The target, the HTH-type transcriptional regulator immR: MNINHEEINRRIGRAIAQYRQQSGLTQEQVAEKLQIGNEAVSRMERGLIMPNVVRLLELAEIFDCTAAELLAESSPRLFDKTHHVHTAIASLAENDRQLMLHFLERFAHRLQQA

The starting design, a 92-residue minibinder: SKRIDFLLKQVEKDKSVRKKLKIFLHVLILYIEGEKLSPEELSEEFDEIDNMSPEELVKKLKRLLASAKFKNPDEFLDEFVDMVKEHVKRQQ

Predicted complex (target, then binder):
Amino acid sequence: MNINHEEINRRIGRAIAQYRQQSGLTQEQVAEKLQIGNEAVSRMERGLIMPNVVRLLELAEIFDCTAAELLAESSPRLFDKTHHVHTAIASLAENDRQLMLHFLERFAHRLQQA
Amino acid sequence: SKRIDFLLKQVEKDKSVRKKLKIFLHVLILYIEGEKLSPEELSEEFDEIDNMSPEELVKKLKRLLASAKFKNPDEFLDEFVDMVKEHVKRQQ
């Protein structure tokens, strides 16, 4: 397997930015939670530095997701394309999430019958 | 139509309804274009949706339902509207 570190860094950085935005957080708020400088968050989101495993776990906790979900954008797999929907659903309040999941299950079922 | 007017009103006044519509639009884009677009291209589509006004979101919904190979696009719209009606009912 041949891994392009620059491409992976850019994809992880994009995922971090998207999860941060979906969590309603600014770069400054994330930097404060991680106890690092604001520029370090900006550099991670631009793909200029690679977060280590501990950093990924901290970010996942801040965004209320898993490290695997953050890494999914870095892999060109079918599942990487669906994580944005999963993250958005996870960000809903419990009652809203239950309504949305019920609707999406019926939508998916109807698509299979078409 | 009355369904579209109702939906637009709810999307305008209720951020939770707006968020649900954005999620449904993401799902529609994945269904229609997911195999054809790269992750970067999908991310650009999702970013565009996140920045849309309520009127733009409802217009996008109508366009996506009309453009896909759905035999009964009104049924999908009706089901989404029914979910929004249930959301409104639970708030009362």

The site was a mostly helical stretch of the target from R77 to L111. Its hydrophobic face included V85, A88, I89, L92, L99, M100, F103, L104 and F107, bordered by polar residues such as K81, H84, D96, R106 and R110. The binder met it mainly with helices 2, 3 and 5.

All structures and binding outcomes here were computed rather than measured. Each variant was made from the best design so far, called the working design, and compared with it.

## Variant 1: F24W and E79L

In our computational screen, F24W with E79L was predicted to weaken binding sharply. Binder F24, on helix 2, had rested against target F103 and F107, while E79, on helix 5, had touched target F103 and formed a salt bridge with R110. The variant could not be placed reliably on the target, leaving no new contacts to inspect. The starting design stayed.

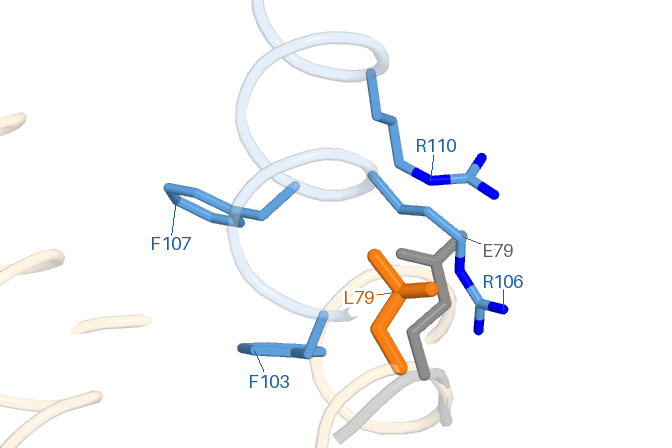
E79L, with the variant laid onto the earlier pose, showing the old side chain in gray, the new one in orange and target F103, R106, F107 and R110 in blue. Here and below, any dashes link polar atoms that lie close in one sampled model; the text counts only contacts that most of the models share.

## Variant 2: E79L

The predicted effect of E79L alone was that binding got stronger. Leucine gave up the salt bridge but still packed against target F103 and R110 and also reached R106. Elsewhere, binder H26 picked up target H84. Leucine may suit a patch made of an aromatic ring and the hydrocarbon stems of arginines.

E79L joined the working design. This also implicated F24W in the previous loss, perhaps because tryptophan was too bulky.

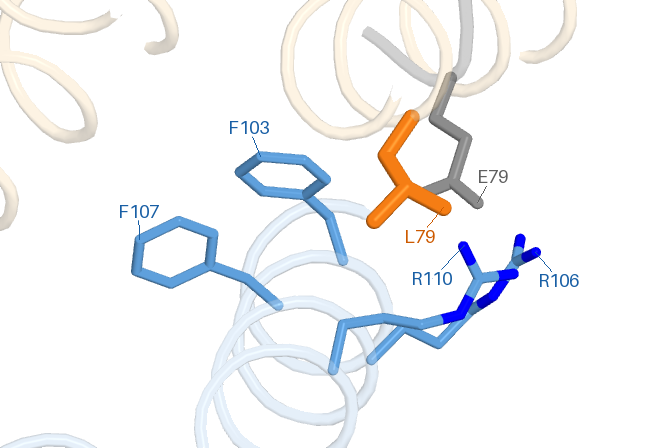
E79L beside target F103, R106, F107 and R110.

## Variant 3: F76D and M83F

Here's the takeaway for F76D with M83F: predicted binding deteriorated. On binder helix 5, F76 had lain against target F107, R110 and L111. Aspartate kept F107 and made a salt bridge to R110, but lost L111. Binder F83 added target M100 to methionine's contacts with L99 and F103.

Binder K71 also reached target A114, while binder H26 and E86 let go of target H84 and L99, respectively. Neither change was kept.

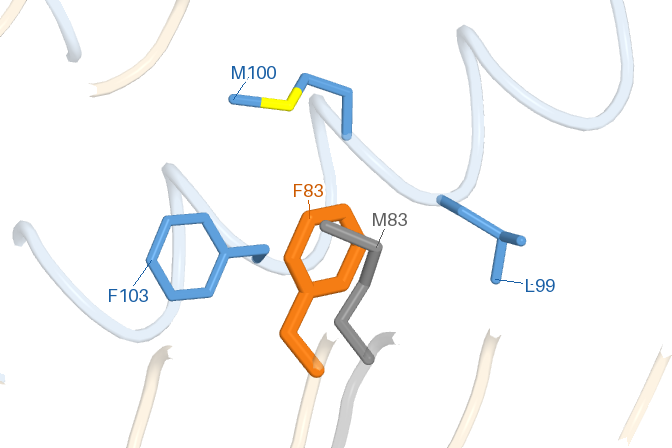
M83F beside target L99, M100 and F103.

## Variant 4: M83F

With M83F tried alone, binding to the target dropped, per the model. The ring again added target M100 to L99 and F103, and again binder H26 lost target H84 and binder E86 lost target L99. Those losses therefore did not require F76D. A rigid ring may have shifted the binder where flexible methionine had fitted, and the working design retained M83.

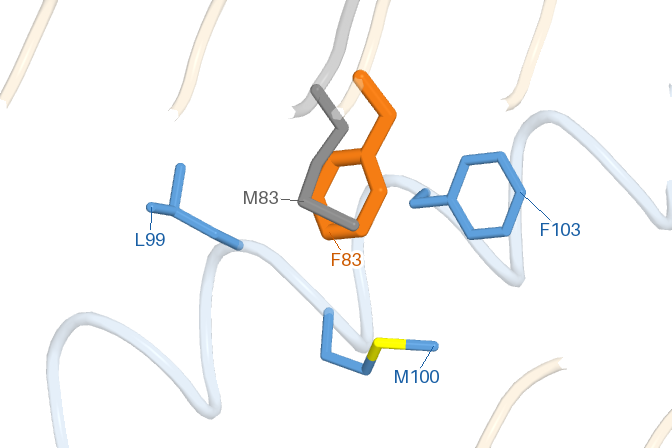
M83F alone, with target L99, M100 and F103.

## Variant 5: H26Y

Consider H26Y, which improved predicted binding. On binder helix 2, histidine had simply leaned on target H84. Tyrosine kept that packing, hydrogen-bonded to H84 and reached A88, so its larger, hydroxyl-tipped ring seemed to suit this partly polar edge.

Binder H87 also regained a hydrogen bond to target D96, while binder L30 lost target V85. H26Y was carried forward alongside E79L.

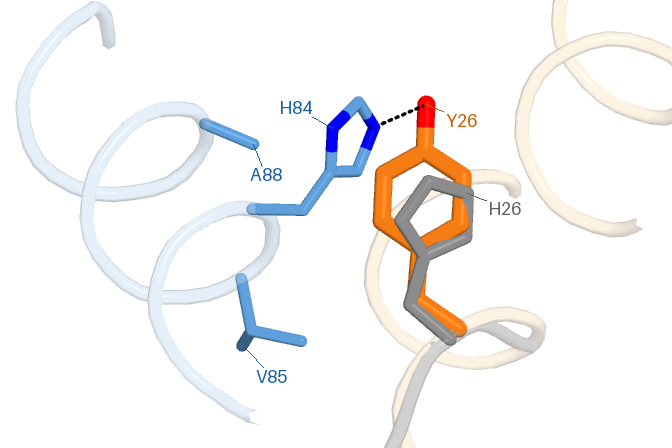
H26Y beside target H84, V85 and A88.

## Variant 6: I23L and Y26G

After I23L and Y26G, the binder showed a large loss in predicted affinity relative to the working design. Binder I23 had nestled among target A88, I89, L92 and M100, and Y26 had held target H84 and A88. No dependable bound structure emerged.

Glycine removes the ring and tends to loosen helices, while leucine branches differently from isoleucine. Either could have mattered, and both were discarded.

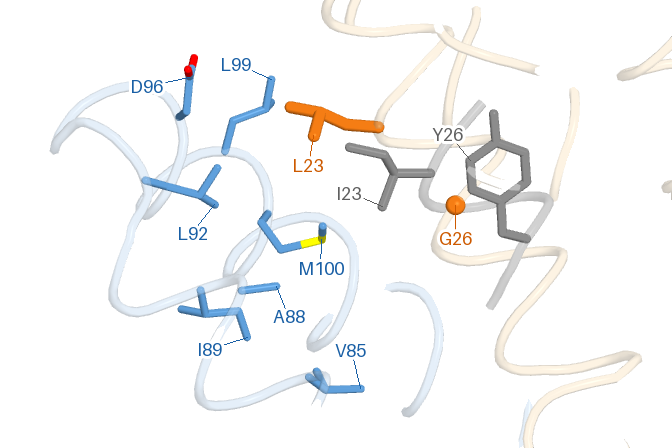
I23L and Y26G with target V85, A88, I89, L92, D96, L99 and M100.

## Variant 7: E75D

In our computational screen, E75D was predicted to leave binding about unchanged. Binder E75, on helix 5, had packed against target R110 and formed a salt bridge with it. The shorter aspartate only grazed that arginine, suggesting that the bridge contributed little, as is common for charge pairs exposed to water. E75 stayed.

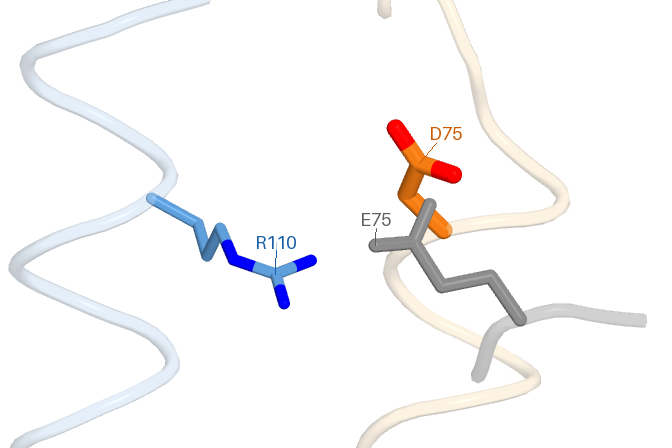
E75D beside target R110.

## Variant 8: P39A and L79R

The expected effect of P39A with L79R was that binding got much weaker. Binder P39, on helix 3, had touched target D80 and K81, and L79 in the working design lay against target F103, R106 and F107. The variant's position on the target was uncertain. Arginine may have been repelled by target R106 and R110, though this pair could not separate the changes. Neither was adopted.

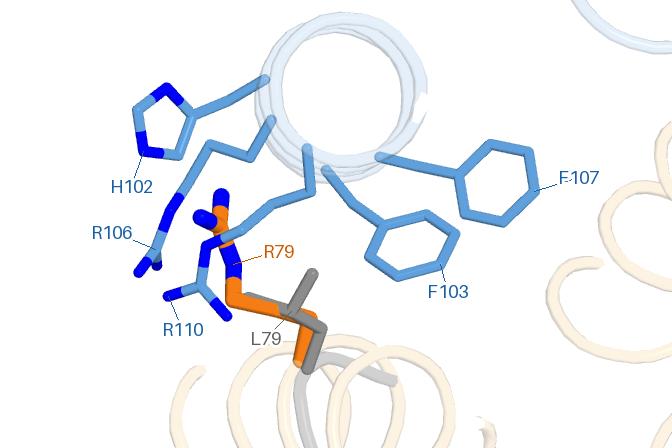
L79R, with the variant laid onto the earlier pose, near target H102, F103, R106, F107 and R110.

## Variant 9: Y26P

Here's the takeaway for Y26P: modelled binding deteriorated badly. Tyrosine had supplied a hydrogen bond to target H84 and packing against H84 and A88, and with proline there was no convincing complex. Proline lacks the backbone hydrogen that a helix needs, so it may have distorted binder helix 2 as well as removing the aromatic ring. Y26 remained.

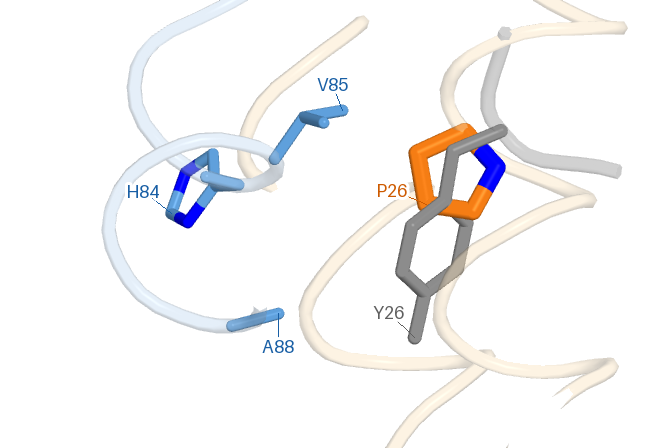
Y26P with target H84, V85 and A88.

## Variant 10: L30V

With L30V tried, binding held roughly steady, per the model. Leucine on binder helix 2 had packed against target K81, whereas the shorter valine only brushed V53, K81 and V85. Binder H87 also lost its hydrogen bond to target D96. Neither that bond nor close packing here appeared essential, but the working design kept L30.

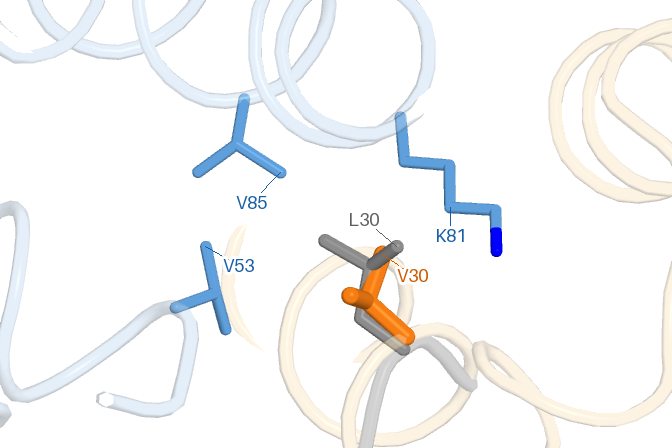
L30V, with the old binder laid onto the new pose, near target V53, K81 and V85.

## Variant 11: L30D and F80V

Consider L30D with F80V, which greatly worsened predicted binding. Binder position 30 went from packing against target K81 to skimming N52 and V53. On binder helix 5, F80 had met target F103, but valine found no lasting partner.

Binder F46 gained target V85, and binder D82 formed a salt bridge with target R106. However, hydrogen bonds disappeared between the binder's L37 backbone and target K81, and between binder H87 and target D96. A charge near the hydrophobic face, the missing ring or both may have been responsible. Both changes were dropped.

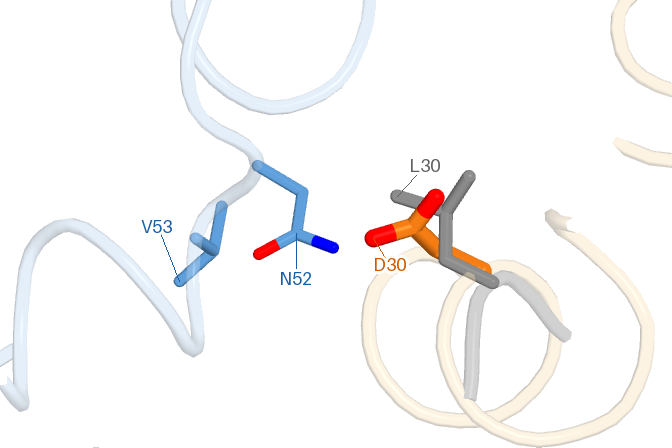
L30D, with the old binder laid onto the new pose, near target N52 and V53.

## Variant 12: L37F

After L37F, the binder showed about the same computed affinity as the working design. This binder loop residue hydrogen-bonded to target K81 through its backbone both before and after, which probably explains why the side chain mattered so little. L37 was retained.

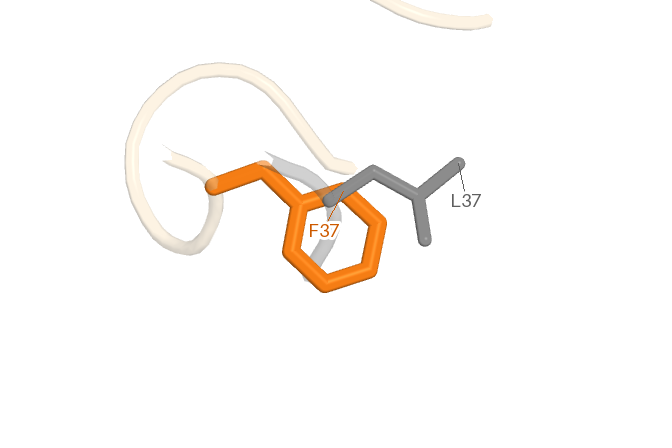
L37F, with no target residue close enough to be drawn.

## Variant 13: R90D

In our computational screen, R90D was predicted to leave binding much as it was. Arginine on binder helix 5 had made only glancing contact with target N95 and L99, and aspartate made no consistent contact. There was apparently little to lose, even on reversing the charge. R90 stayed.

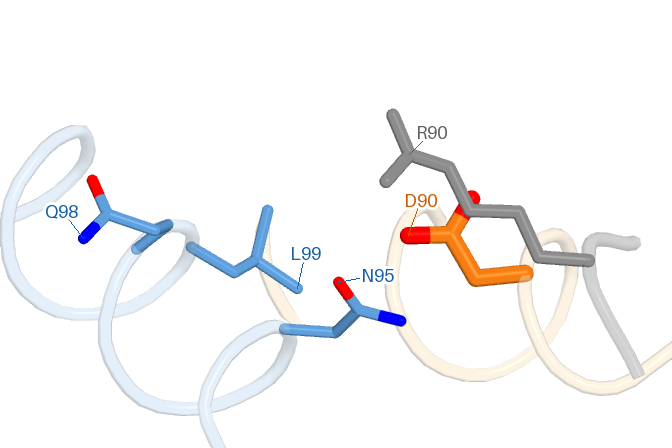
R90D with target N95, Q98 and L99.

## Variant 14: Y26F and F46W

The predicted effect of Y26F with F46W was that binding got far weaker. Both binder residues had packed against target H84, with Y26 also hydrogen-bonding to it. Phenylalanine removed the hydroxyl, and tryptophan on helix 3 may have crowded the same histidine. With no trustworthy bound structure and neither change tested alone, the cause stayed open. Neither was kept.

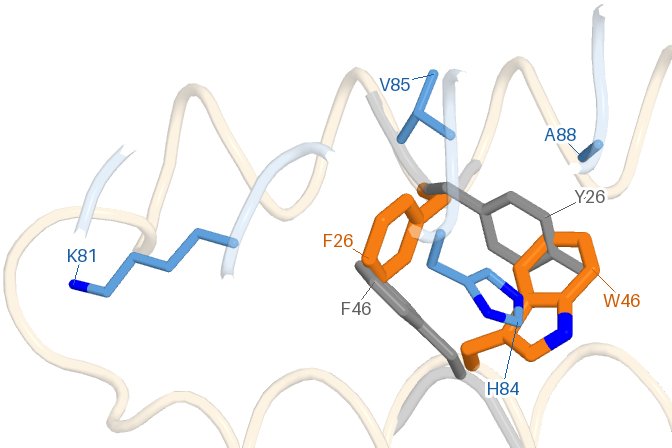
Y26F and F46W, with the variant laid onto the earlier pose, near target K81, H84, V85 and A88.

## Variant 15: F76I

Here's the takeaway for F76I: expected binding held about steady. Isoleucine preserved the contact with target F107 but gave up R110 and L111. A smaller hydrophobic side chain therefore seemed sufficient at binder position 76, although it offered no clear advantage and F76 remained.

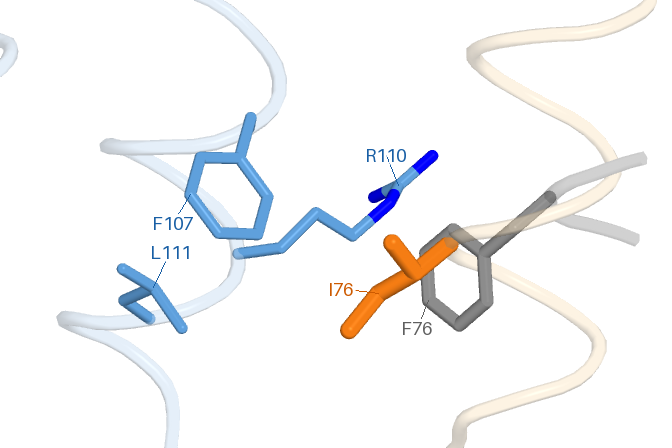
F76I beside target F107, R110 and L111.

## Variant 16: L79R

With L79R tried alone, binding dropped steeply, per the model. Leucine had covered target F103, R106 and F107, while the arginine variant had no reliable placement. L79R was thus damaging without P39A.

The order at binder position 79, leucine over glutamate over arginine, fitted a hydrophobic patch flanked by the positive charges of target R106 and R110. L79 stayed.

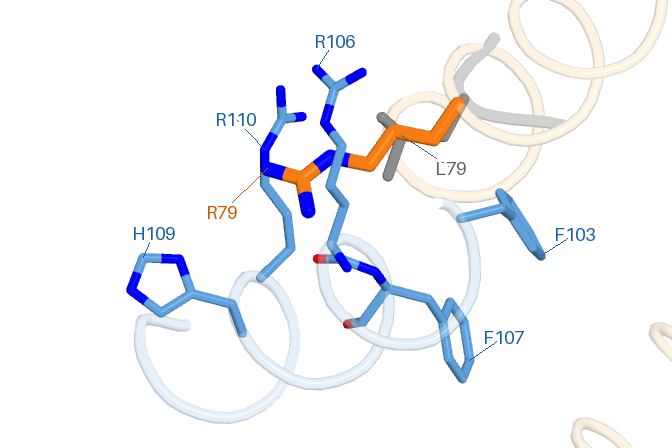
L79R, with the variant laid onto the earlier pose, near target F103, R106, F107, H109 and R110.

## Variant 17: S16V and P39V

Consider S16V with P39V, which improved modelled binding. On binder helix 2, V16 traded serine's hydrogen bond to target D96 for packing against it. On helix 3, V39 kept proline's contacts with target D80 and K81 and added R77. Binder R90 gained a hydrogen bond to target N95, while binder Y26 lost target A88.

The valines may have fitted against the carbon portions of these charged side chains, but neither could be credited alone. Both entered the working design.

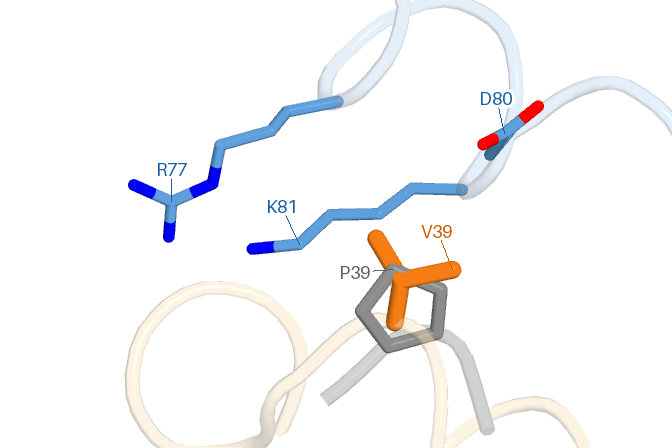
P39V beside target R77, D80 and K81.

## The final design

The best design combined S16V, H26Y, P39V and E79L. It was predicted to bind far better than the start, with a confidently modelled interface.

Its sequence: SKRIDFLLKQVEKDKVVRKKLKIFLYVLILYIEGEKLSVEELSEEFDEIDNMSPEELVKKLKRLLASAKFKNPDEFLDLFVDMVKEHVKRQQ

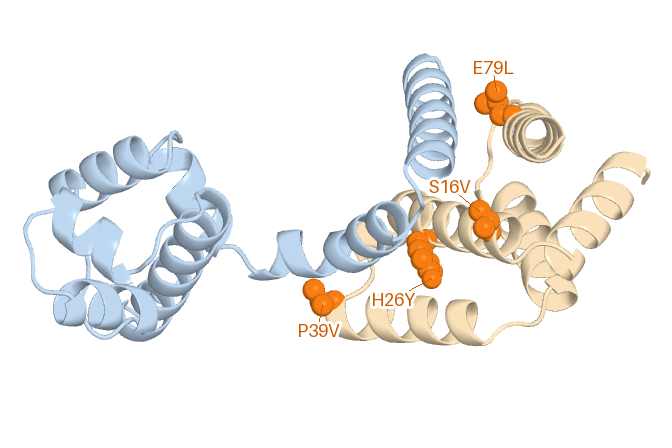
The final complex, with the target in pale blue, the binder in pale orange and side chains that differ from the start as orange spheres.

## What this target wants

The predictions favored a hydrophobic core supplied by binder helices 2 and 5. Binder I23, F24, V27 and L28 covered the target's face from V85 to F107, while binder F76, L79, F80 and M83 gathered around target F103 and F107. Of the side chains tried, phenylalanine was preferred at binder position 24, leucine at 79 and flexible methionine at 83. Position 76 accepted isoleucine too.

Around that core, the predictions favored tyrosine at binder position 26, packing and hydrogen-bonding with target H84, and the pair of valines at 16 and 39. Binder K20 retained its salt bridge to target D96, and the backbone at binder G34 and L37 held target K81. The binder changes L30V, L37F, E75D and R90D made little difference.

The predictions argued against arginine at binder position 79, proline at 26 and bulkier aromatics at 24 or 83. They also disfavored I23L with Y26G, L30D with F80V, and Y26F with F46W, though only as pairs. Overall, they favored snug packing on intact helices, and an added contact or salt bridge did not reliably mean a better design.